# Editing a minibinder against bacterial phytanoyl-CoA dioxygenase

The binder covers a patch of bacterial phytanoyl-CoA dioxygenase formed largely by two aspartate-bearing loops and a helix with both nonpolar and polar side chains.

Target sequence: MTINASLERTELFQQDGFALTGPLLSPEEVEAYRDVYDQMLSGRIESGDKRSDLGSHVPRKEGVEENITQIMWPSALHPPLLRMPLHSRALAVARELIGDDAVLDFDMLIHKAPHTGVPTPWHQDAAYWVDLPDTRAVSIWMALDEATLDNGCMWYVRGSHREPLRVHRPTSDGRNIECDCSEDEPGATAVPLSPGEGVAHSGTTLHYSRGNTTDHTRRAYILNYRPAAMIQLEREQGMDHGLENNERKVRNKNAETAGS

Starting 92-residue binder: MSEEERRREERRRKLLREALELYRERLEEIKRFYREHRDEEDDGDAVLQIKHENIILAFVPRTGSLIVYLRDPETGKWDVFTVQLDKEELKE

Co-folded model of the target and the binder:
């Protein structure tokens, strides 16, 4: 990574609330990650209760096991992932964007099977978090398959990270949250990616992805980074994103107010 | 400055003195952590966290940065700032 590319990325992240990471993995490295990913999807690497369907509020089509497969903590399920190149490269990007005290908060796999068509609804990551004094955060979304409009690439609302959190509601199955937003929102931007490329977004940036209506799988690896001290405060309140405590709670101040 | 602001500032100054005391008490631990981790090229692992009551110190050995978190004991609100430590002192 050159110094000029690093400066440009940081300025874009601050201005827009998201920025391209550039290539994180070579094609050969992508294939190694696909192999591990598929072992988790097939069950050869057991995921237990770290696996769920983020789209279970929508009835499944025939033959579909999950509308949106989420596997939390792949790095805990398969520790060799921590020694593969993505974690160190993504951490370097995260520290450039939010500071040198950033460390991995959690990682996850998100998979959209062919023909499911179920979107990941509009939301802001901070709606999942406890109230913390330091709100620096970055999520890095890395494509393992080409990400397109038709198979569920990421969408962001440019500049939304500077606005107050929107009101969020749990989905009917309680496994995801959503807020009011649409592709027509001023500043809404789709971010297609080639395999091995990523996009970084801040903890308060509005984002979503369409369902996968194509014949091909769409696999993504997501890494979340926050200041080490804030992660510790969150863990002290019992929130570890399913690492040891298998409960993943939605903590949205706006949703709590609206839900009463 | 209102009376309420003066009381908050007094509490903040007390927290700063306590943070300095905590730093001084734990300085040998910070120096040891620095020596153990300053030459690592691994960006992932090396942040030392020191907590005491309303204070968190987070030390980053690669850069020498100390992030200081102070929680107001009456309001529960946090103040956060970064101090650049003198690397020559850390080497002692």
């Amino acid at each position: 990574m050159t110094i000029n590319a690093s400066l440009e990325r940081t300025e874009l992240f601050q201005q827009d609330g998201f920025a391209l990471t550039g290539p994180l993995l070579s094609p050969e490295e992508v294939e190694a990650y696909r192999d591990v990913y598929d072992q988790m999807l097939s069950g050869r690497i057991e995921s237990g209760d770290k696996r769920s369907d983020l789209g279970s509020h929508v009835p499944r089509k025939e033959g579909v096991e999950e509308n949106i497969t989420q596997i939390m903590w792949p790095s805990a399920l398969h520790p060799p992932l921590l020694r593969m190149p993505l974690h160190s490269r993504a951490l370097a990007v995260a520290r450039e964007l939010i500071g040198d005290d950033a460390v991995l908060d959690f990682d996850m796999l998100i998979h959209k099977a062919p023909h499911t068509g179920v979107p990941t609804p509009w939301h802001q990551d901070a709606a999942y978090w406890v109230d913390l004094p330091d709100t620096r955060a970055v999520s890095i979304w890395m494509a393992l398959d080409e990400a397109t409009l038709d198979n569920g690439c990421m969408w962001y609302v440019r500049g939304s990270h500077r606005e107050p959190l929107r009101v969020h509601r749990p989905t009917s199955d309680g496994r995801n949250i959503e807020c009011d937003c649409s592709e027509d929102e001023p500043g809404a931007t789709a971010v297609p990616l080639s395999p091995g490329e990523g996009v970084a977004h801040s903890g308060t940036t509005l984002h979503y992805s369409r369902g996968n209506t194509t014949d091909h799988t769409r696999r993504a690896y997501i890494l979340n980074y926050r200041p080490a001290a804030m992660i510790q405060l969150e863990r002290e309140q019992g929130m570890d994103h399913g690492l040891e405590n298998n409960e993943r709670k939605v903590r949205n101040k706006n949703a709590e107010t609206a839900g009463s | 400055m209102s009376e309420e602001e003066r009381r908050r500032e007094e509490r903040r100054r007390k927290l700063l003195r306590e943070a300095l005391e905590l730093y001084r008490e734990r300085l040998e631990e910070i120096k040891r952590f620095y020596r153990e981790h300053r030459d690592e090229e691994d960006d992932g692992d090396a942040v030392l966290q020191i907590k005491h009551e309303n204070i968190i110190l987070a030390f980053v050995p690669r850069t020498g940065s100390l992030i200081v978190y102070l929680r107001d004991p009456e309001t529960g609100k946090w103040d956060v700032f970064t101090v650049q430590l003198d690397k020559e002192e850390l080497k002692e």

At the outset, binder Val47, Val60, Thr63 and Ile67 gather around the target's Asp100–Asp101 loop. Binder Tyr69 and Trp78 meet the Pro133–Asp134 loop, while binder Val47, Gln49, Lys51 and Tyr69 reach the helix bearing Ala228 through Glu236.

All structures here are models, and every effect on binding is a computed estimate that no experiment has checked. Each mutant is made from the running best and compared with it.

## 1. p.Asp43Val and p.Arg62Tyr

With p.Asp43Val and p.Arg62Tyr, predicted affinity is essentially unchanged. Tyrosine removes a positive charge near target Arg95 but finds no lasting partner, and binder position 43 has none before or after. Relieving the apparent repulsion brings no net gain in this pair, so the starting design remains the running best.

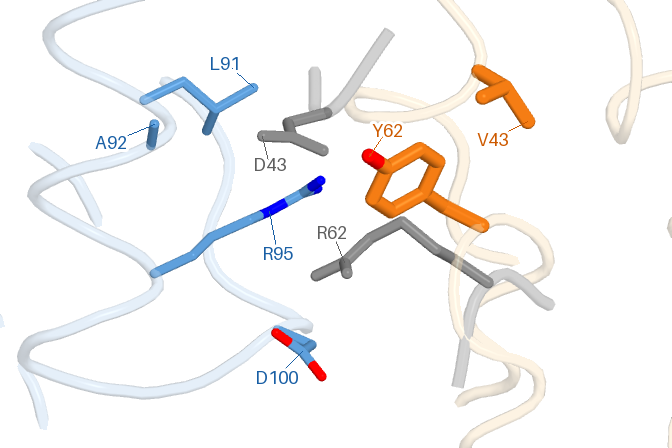
The edits p.Arg62Tyr and p.Asp43Val, with old side chains in gray, new ones in orange, and target Leu91, Ala92, Arg95 and Asp100 in blue. The close-ups each come from a single predicted structure, whose polar contacts are dashed; the text goes by what most predictions agree on, which may be fewer bonds.

## 2. p.Gly44Leu, p.Ile67Val and p.Tyr69Phe

The mutant carrying p.Gly44Leu, p.Ile67Val and p.Tyr69Phe ranks far lower. It cannot be placed reliably on the target, so only the old contacts offer clues. Phenylalanine lacks the hydroxyl that lets binder Tyr69 hydrogen-bond to target Asp134, leucine may crowd the spot where glycine grazed target Leu91, Arg95 and Val103, and valine shortens the side chain facing target Asp101. The effects cannot be separated, and none of the edits is kept.

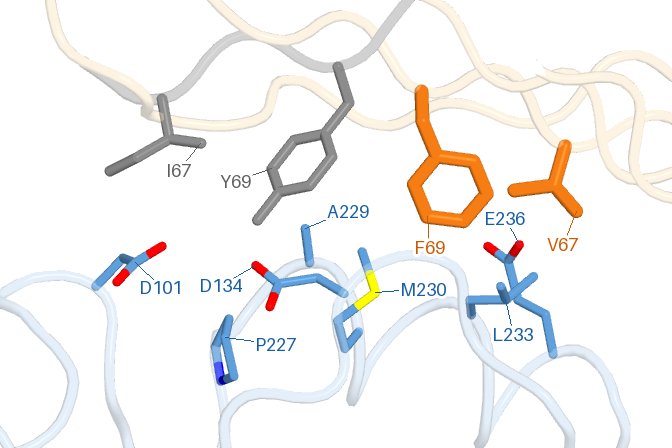
The edits p.Tyr69Phe and p.Ile67Val, with target residues including Asp101, Asp134, Ala229 and Met230.

## 3. p.Val47Ala and p.Ile56Met

Combining p.Val47Ala with p.Ile56Met leaves the ranking about level. Alanine gives up target Asp101, keeps Ala228 and adds a backbone hydrogen bond to Gln232. Methionine settles against target Leu233, which isoleucine only brushed. Elsewhere, binder Arg62 gains a hydrogen bond to the target's Asp100 backbone, while binder Tyr69 loses target Ala229. Gains and losses seem to cancel, and the starting design stays.

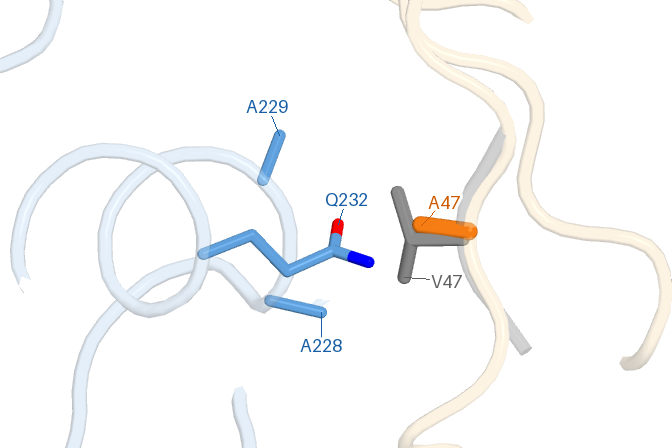
The edit p.Val47Ala beside target Ala228, Ala229 and Gln232, with the old binder overlaid on the new pose.

## 4. p.Lys51Leu and p.Val60Ile

Predicted affinity falls sharply with p.Lys51Leu and p.Val60Ile, and both are dropped. No trustworthy model of the complex emerges. Leucine cannot form lysine's salt bridge to target Glu236, and isoleucine adds bulk where valine lay against target Asp100 and Asp101. Either could be responsible.

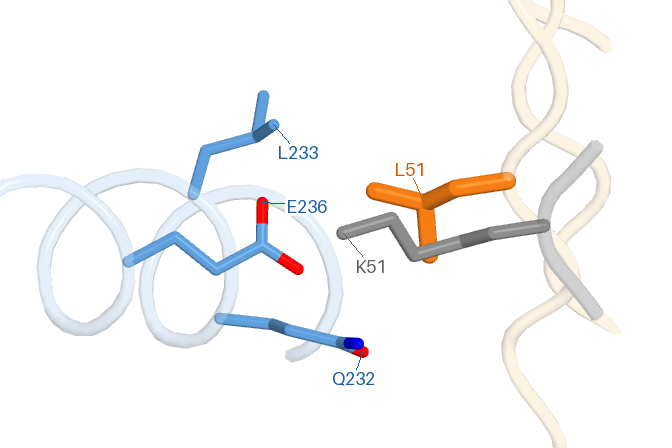
The edit p.Lys51Leu near target Gln232, Leu233 and Glu236.

## 5. p.Gln49Asn and p.Thr82Gln

Predicted affinity rises sharply with p.Gln49Asn and p.Thr82Gln, making this mutant the running best. Asparagine, a methylene shorter than glutamine, keeps the hydrogen bond to target Gln232 while shifting from Ala228 to Ala229. Binder Lys51 also comes to rest on target Leu233. Binder position 82 makes no persistent contact in either form, so a closer fit of the shorter amide against the helix is the likelier explanation, though neither edit is tested alone.

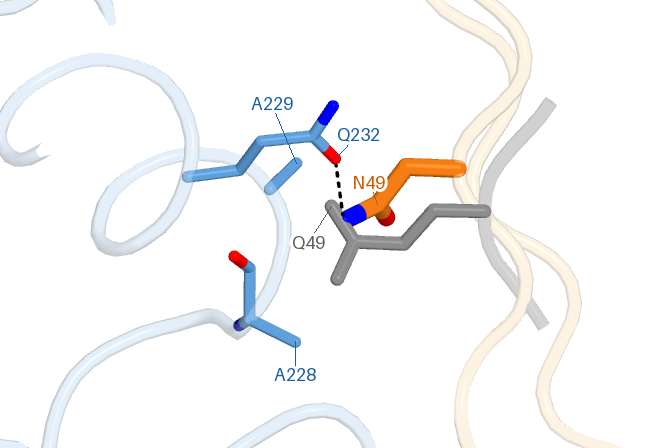
The edit p.Gln49Asn beside target Ala228, Ala229 and Gln232.

## 6. p.Val47Leu, p.Ile56Met and p.Ile67Phe

Together, p.Val47Leu, p.Ile56Met and p.Ile67Phe are computed to be strongly unfavorable and are discarded. Leucine and methionine both come to lean on target Ala229, and phenylalanine reaches Arg136 as well as Asp101. However, binder Asn49 loses target Ala229, and binder Lys51 loses target Leu233. The longer side chains may win their contacts by displacing the neighboring binder loop.

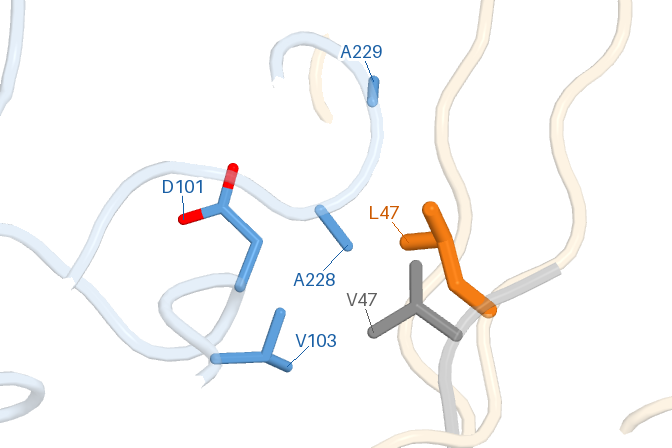
The edit p.Val47Leu among target Asp101, Val103, Ala228 and Ala229.

## 7. p.Arg13Glu, p.Asp45Ile and p.Ile67Val

The mutant with p.Arg13Glu, p.Asp45Ile and p.Ile67Val ranks higher and becomes the running best. Binder Asp45 lay against target Val103, whereas isoleucine spans Asp101 and Ala228. Binder Val67 preserves the contact with target Asp101, binder Val60 picks up target Asp100, and position 13 stays off the interface. Exchanging a carboxylate for a nonpolar group beside an acidic loop plausibly helps, although the gain belongs to the edits as a set.

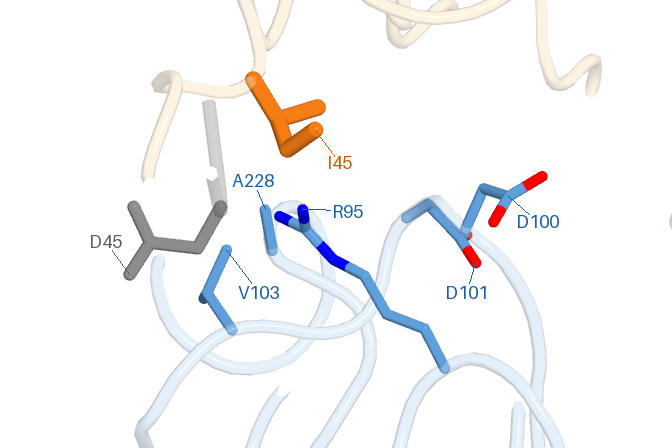
The edit p.Asp45Ile near target Asp101, Val103 and Ala228, with the old binder superposed on the new pose.

## 8. p.Ile45Ser and p.Val60Pro

Introducing p.Ile45Ser and p.Val60Pro gives a mutant far inferior by the score, so the running best stands. The small, polar serine loses isoleucine's contacts with target Asp101 and Ala228. Proline still meets target Asp100 and Asp101, but it lacks a backbone NH and may strain the binder's second strand. A new hydrogen bond from binder Thr63 to target Asp100 evidently does not compensate.

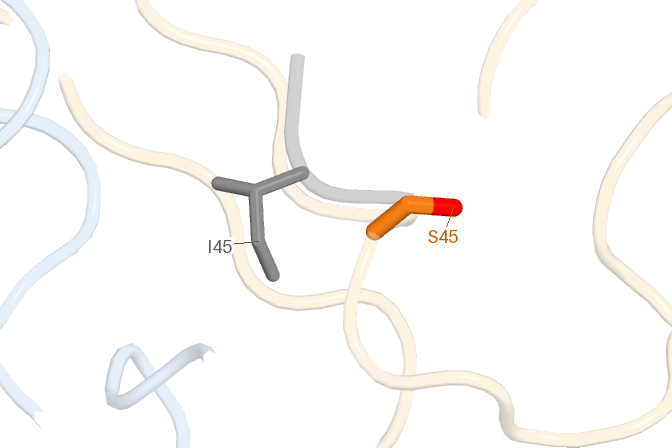
The edit p.Ile45Ser, with the old binder overlaid on the new pose and no target residue near enough to draw.

## 9. p.Lys14Glu, p.Asp42Glu and p.Asp43Phe

With p.Lys14Glu, p.Asp42Glu and p.Asp43Phe, predicted affinity falls, and the set is left behind. Binder Glu42 gains a backbone hydrogen bond to target Arg95, and phenylalanine trades a glancing contact with that arginine for a seat on target Ser88. Binder position 14 remains unengaged. These contacts do not explain the decline.

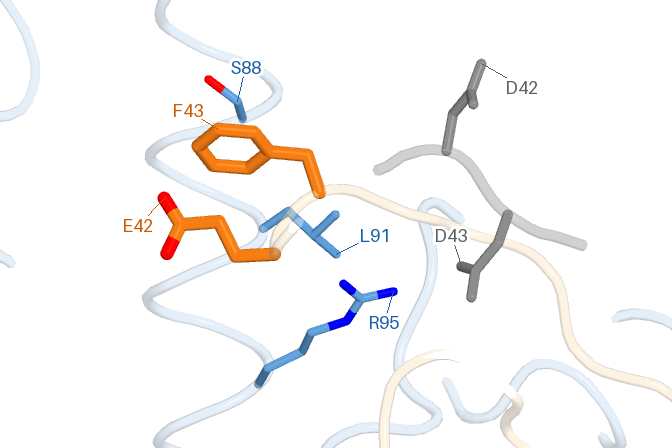
The edits p.Asp43Phe and p.Asp42Glu near target Ser88, Leu91 and Arg95, with the old binder fitted to the new pose.

## 10. p.Glu41Ala, p.Ile45Met and p.Tyr69Ala

The combination of p.Glu41Ala, p.Ile45Met and p.Tyr69Ala ranks much lower and is not retained. Its position on the target is uncertain. In the running best, binder Tyr69 hydrogen-bonds to target Asp134 and Arg136 and rests against Ala229 and Met230, a reach alanine cannot match. That loss is the leading suspect, but flexible methionine may also fit poorly between target Asp101 and Ala228. Binder Glu41 has no stable contact to lose.

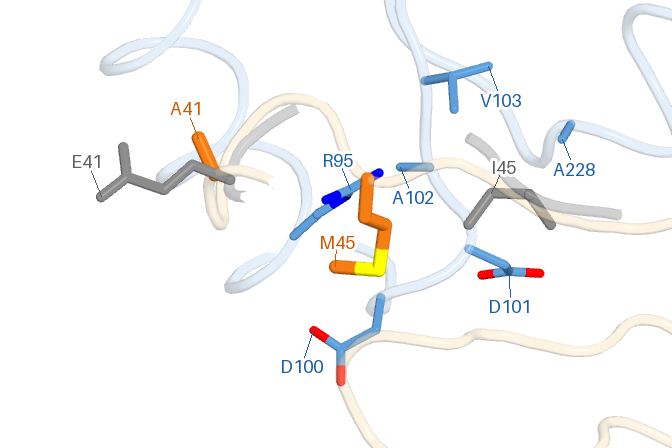
The edits p.Ile45Met and p.Glu41Ala, placed on the earlier design's pose, with target residues including Arg95, Asp101 and Ala228.

## 11. p.Ile50Met, p.Arg62Glu and p.Tyr69Phe

The edits p.Ile50Met, p.Arg62Glu and p.Tyr69Phe are computed to be highly unfavorable and are set aside. With no dependable model of the complex, several causes are possible. Glutamate replaces arginine's salt bridge to target Asp100 with potential repulsion, phenylalanine lacks the hydroxyl for bonding to target Asp134 and Arg136, and methionine may disturb isoleucine's fit against target Ala229 and Leu233.

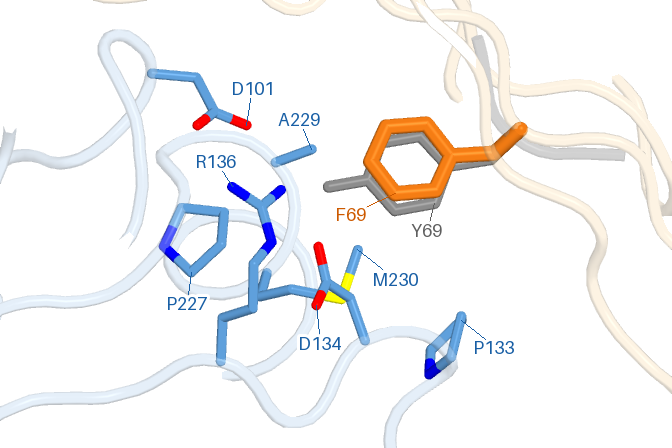
The edit p.Tyr69Phe, placed on the earlier design's pose, near target Asp134, Arg136, Ala229 and Met230.

## 12. p.Glu41Ile and p.Asp43Asn

Pairing p.Glu41Ile with p.Asp43Asn proves inferior by the score, leaving the running best unchanged. Binder position 41 still has no regular partner, and position 43 merely moves its faint contact from target Arg95 to Leu82. The interface offers no clear cause.

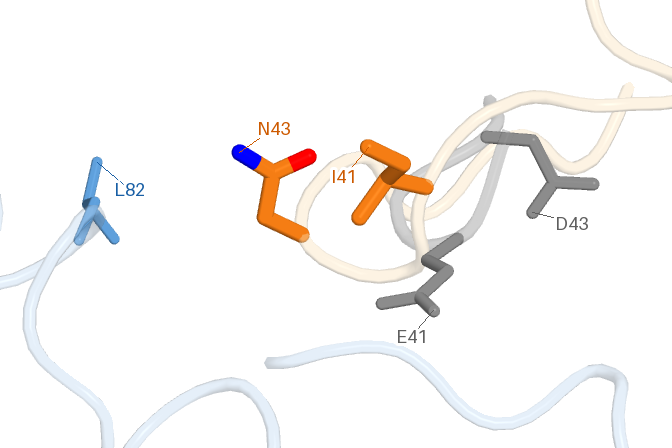
The edits p.Asp43Asn and p.Glu41Ile with target Leu82, the old binder superposed on the new pose.

## 13. p.Asp43Glu and p.Ile50Val

Predicted affinity falls with p.Asp43Glu and p.Ile50Val, and neither is carried forward. Glutamate keeps the negative charge and only skims target Leu91 and Arg95. Valine, one carbon smaller than isoleucine, no longer holds target Ala229 and Leu233. This lost nonpolar contact may outweigh a new one between binder Ile45 and target Val103.

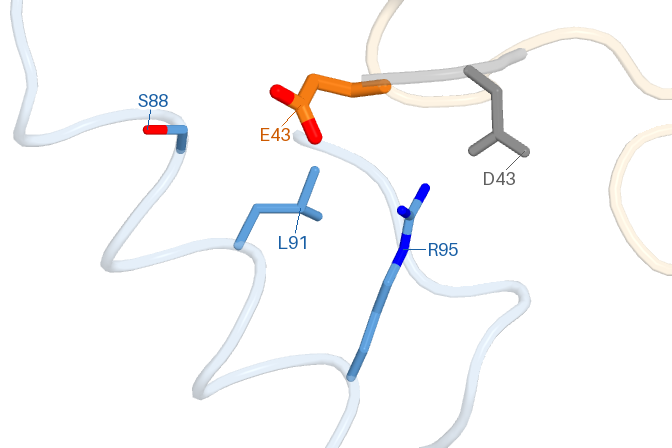
The edit p.Asp43Glu beside target Ser88, Leu91 and Arg95.

## 14. p.Arg24Glu and p.Asp43Gln

The mutant bearing p.Arg24Glu and p.Asp43Gln ranks far lower and is not adopted. Glutamine brushes target Leu82 and His87 instead of Arg95, while binder position 24 has no sustained target contact either way. So large a drop is not accounted for by these contacts, though the charge reversal might affect the binder's own helix.

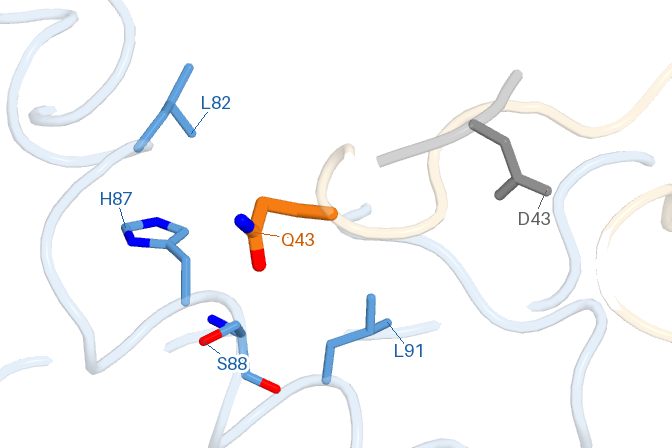
The edit p.Asp43Gln near target Leu82, His87, Ser88 and Leu91, with the old binder overlaid on the new pose.

## What the target wants from a binder

The best design overall is mutant 7, which carries p.Arg13Glu, p.Asp45Ile, p.Gln49Asn, p.Ile67Val and p.Thr82Gln. It ranks far higher than the start, and its interface is predicted with confidence.

Final sequence: MSEEERRREERREKLLREALELYRERLEEIKRFYREHRDEEDDGIAVLNIKHENIILAFVPRTGSLVVYLRDPETGKWDVFQVQLDKEELKE

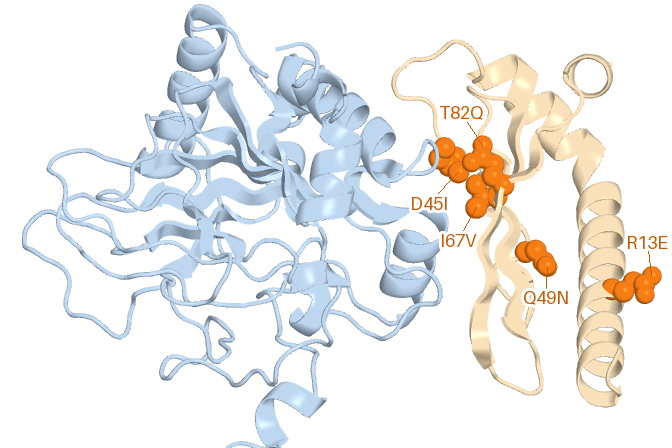
The whole final complex, with the target pale blue, the binder pale orange and the side chains that differ from the start as orange spheres.

The predictions favor branched nonpolar side chains on the binder: Ile45, Val47 and Ile50 along the target helix at Ala228, Ala229 and Leu233, and Val60 and Val67 at the Asp100–Asp101 loop. There, binder Thr63 adds contact and Arg62 pairs with target Asp100 despite nearby Arg95. At the other target loop, the models favor aromatics, with binder Trp78 against Pro133 and Tyr69 offering its hydroxyl to Asp134 and Arg136. Binder Asn49 accompanies the largest gain, although it is not among the final design's steady contacts.

Because edits always come in groups, the cautions are tentative. The predictions argue against replacing binder Tyr69 or Val60, shrinking Ile45 or Ile50, and lengthening positions 47, 56 and 67 together. No mutant that replaces binder Asp43 ranks higher, and added contacts alone do not ensure a rise in predicted affinity.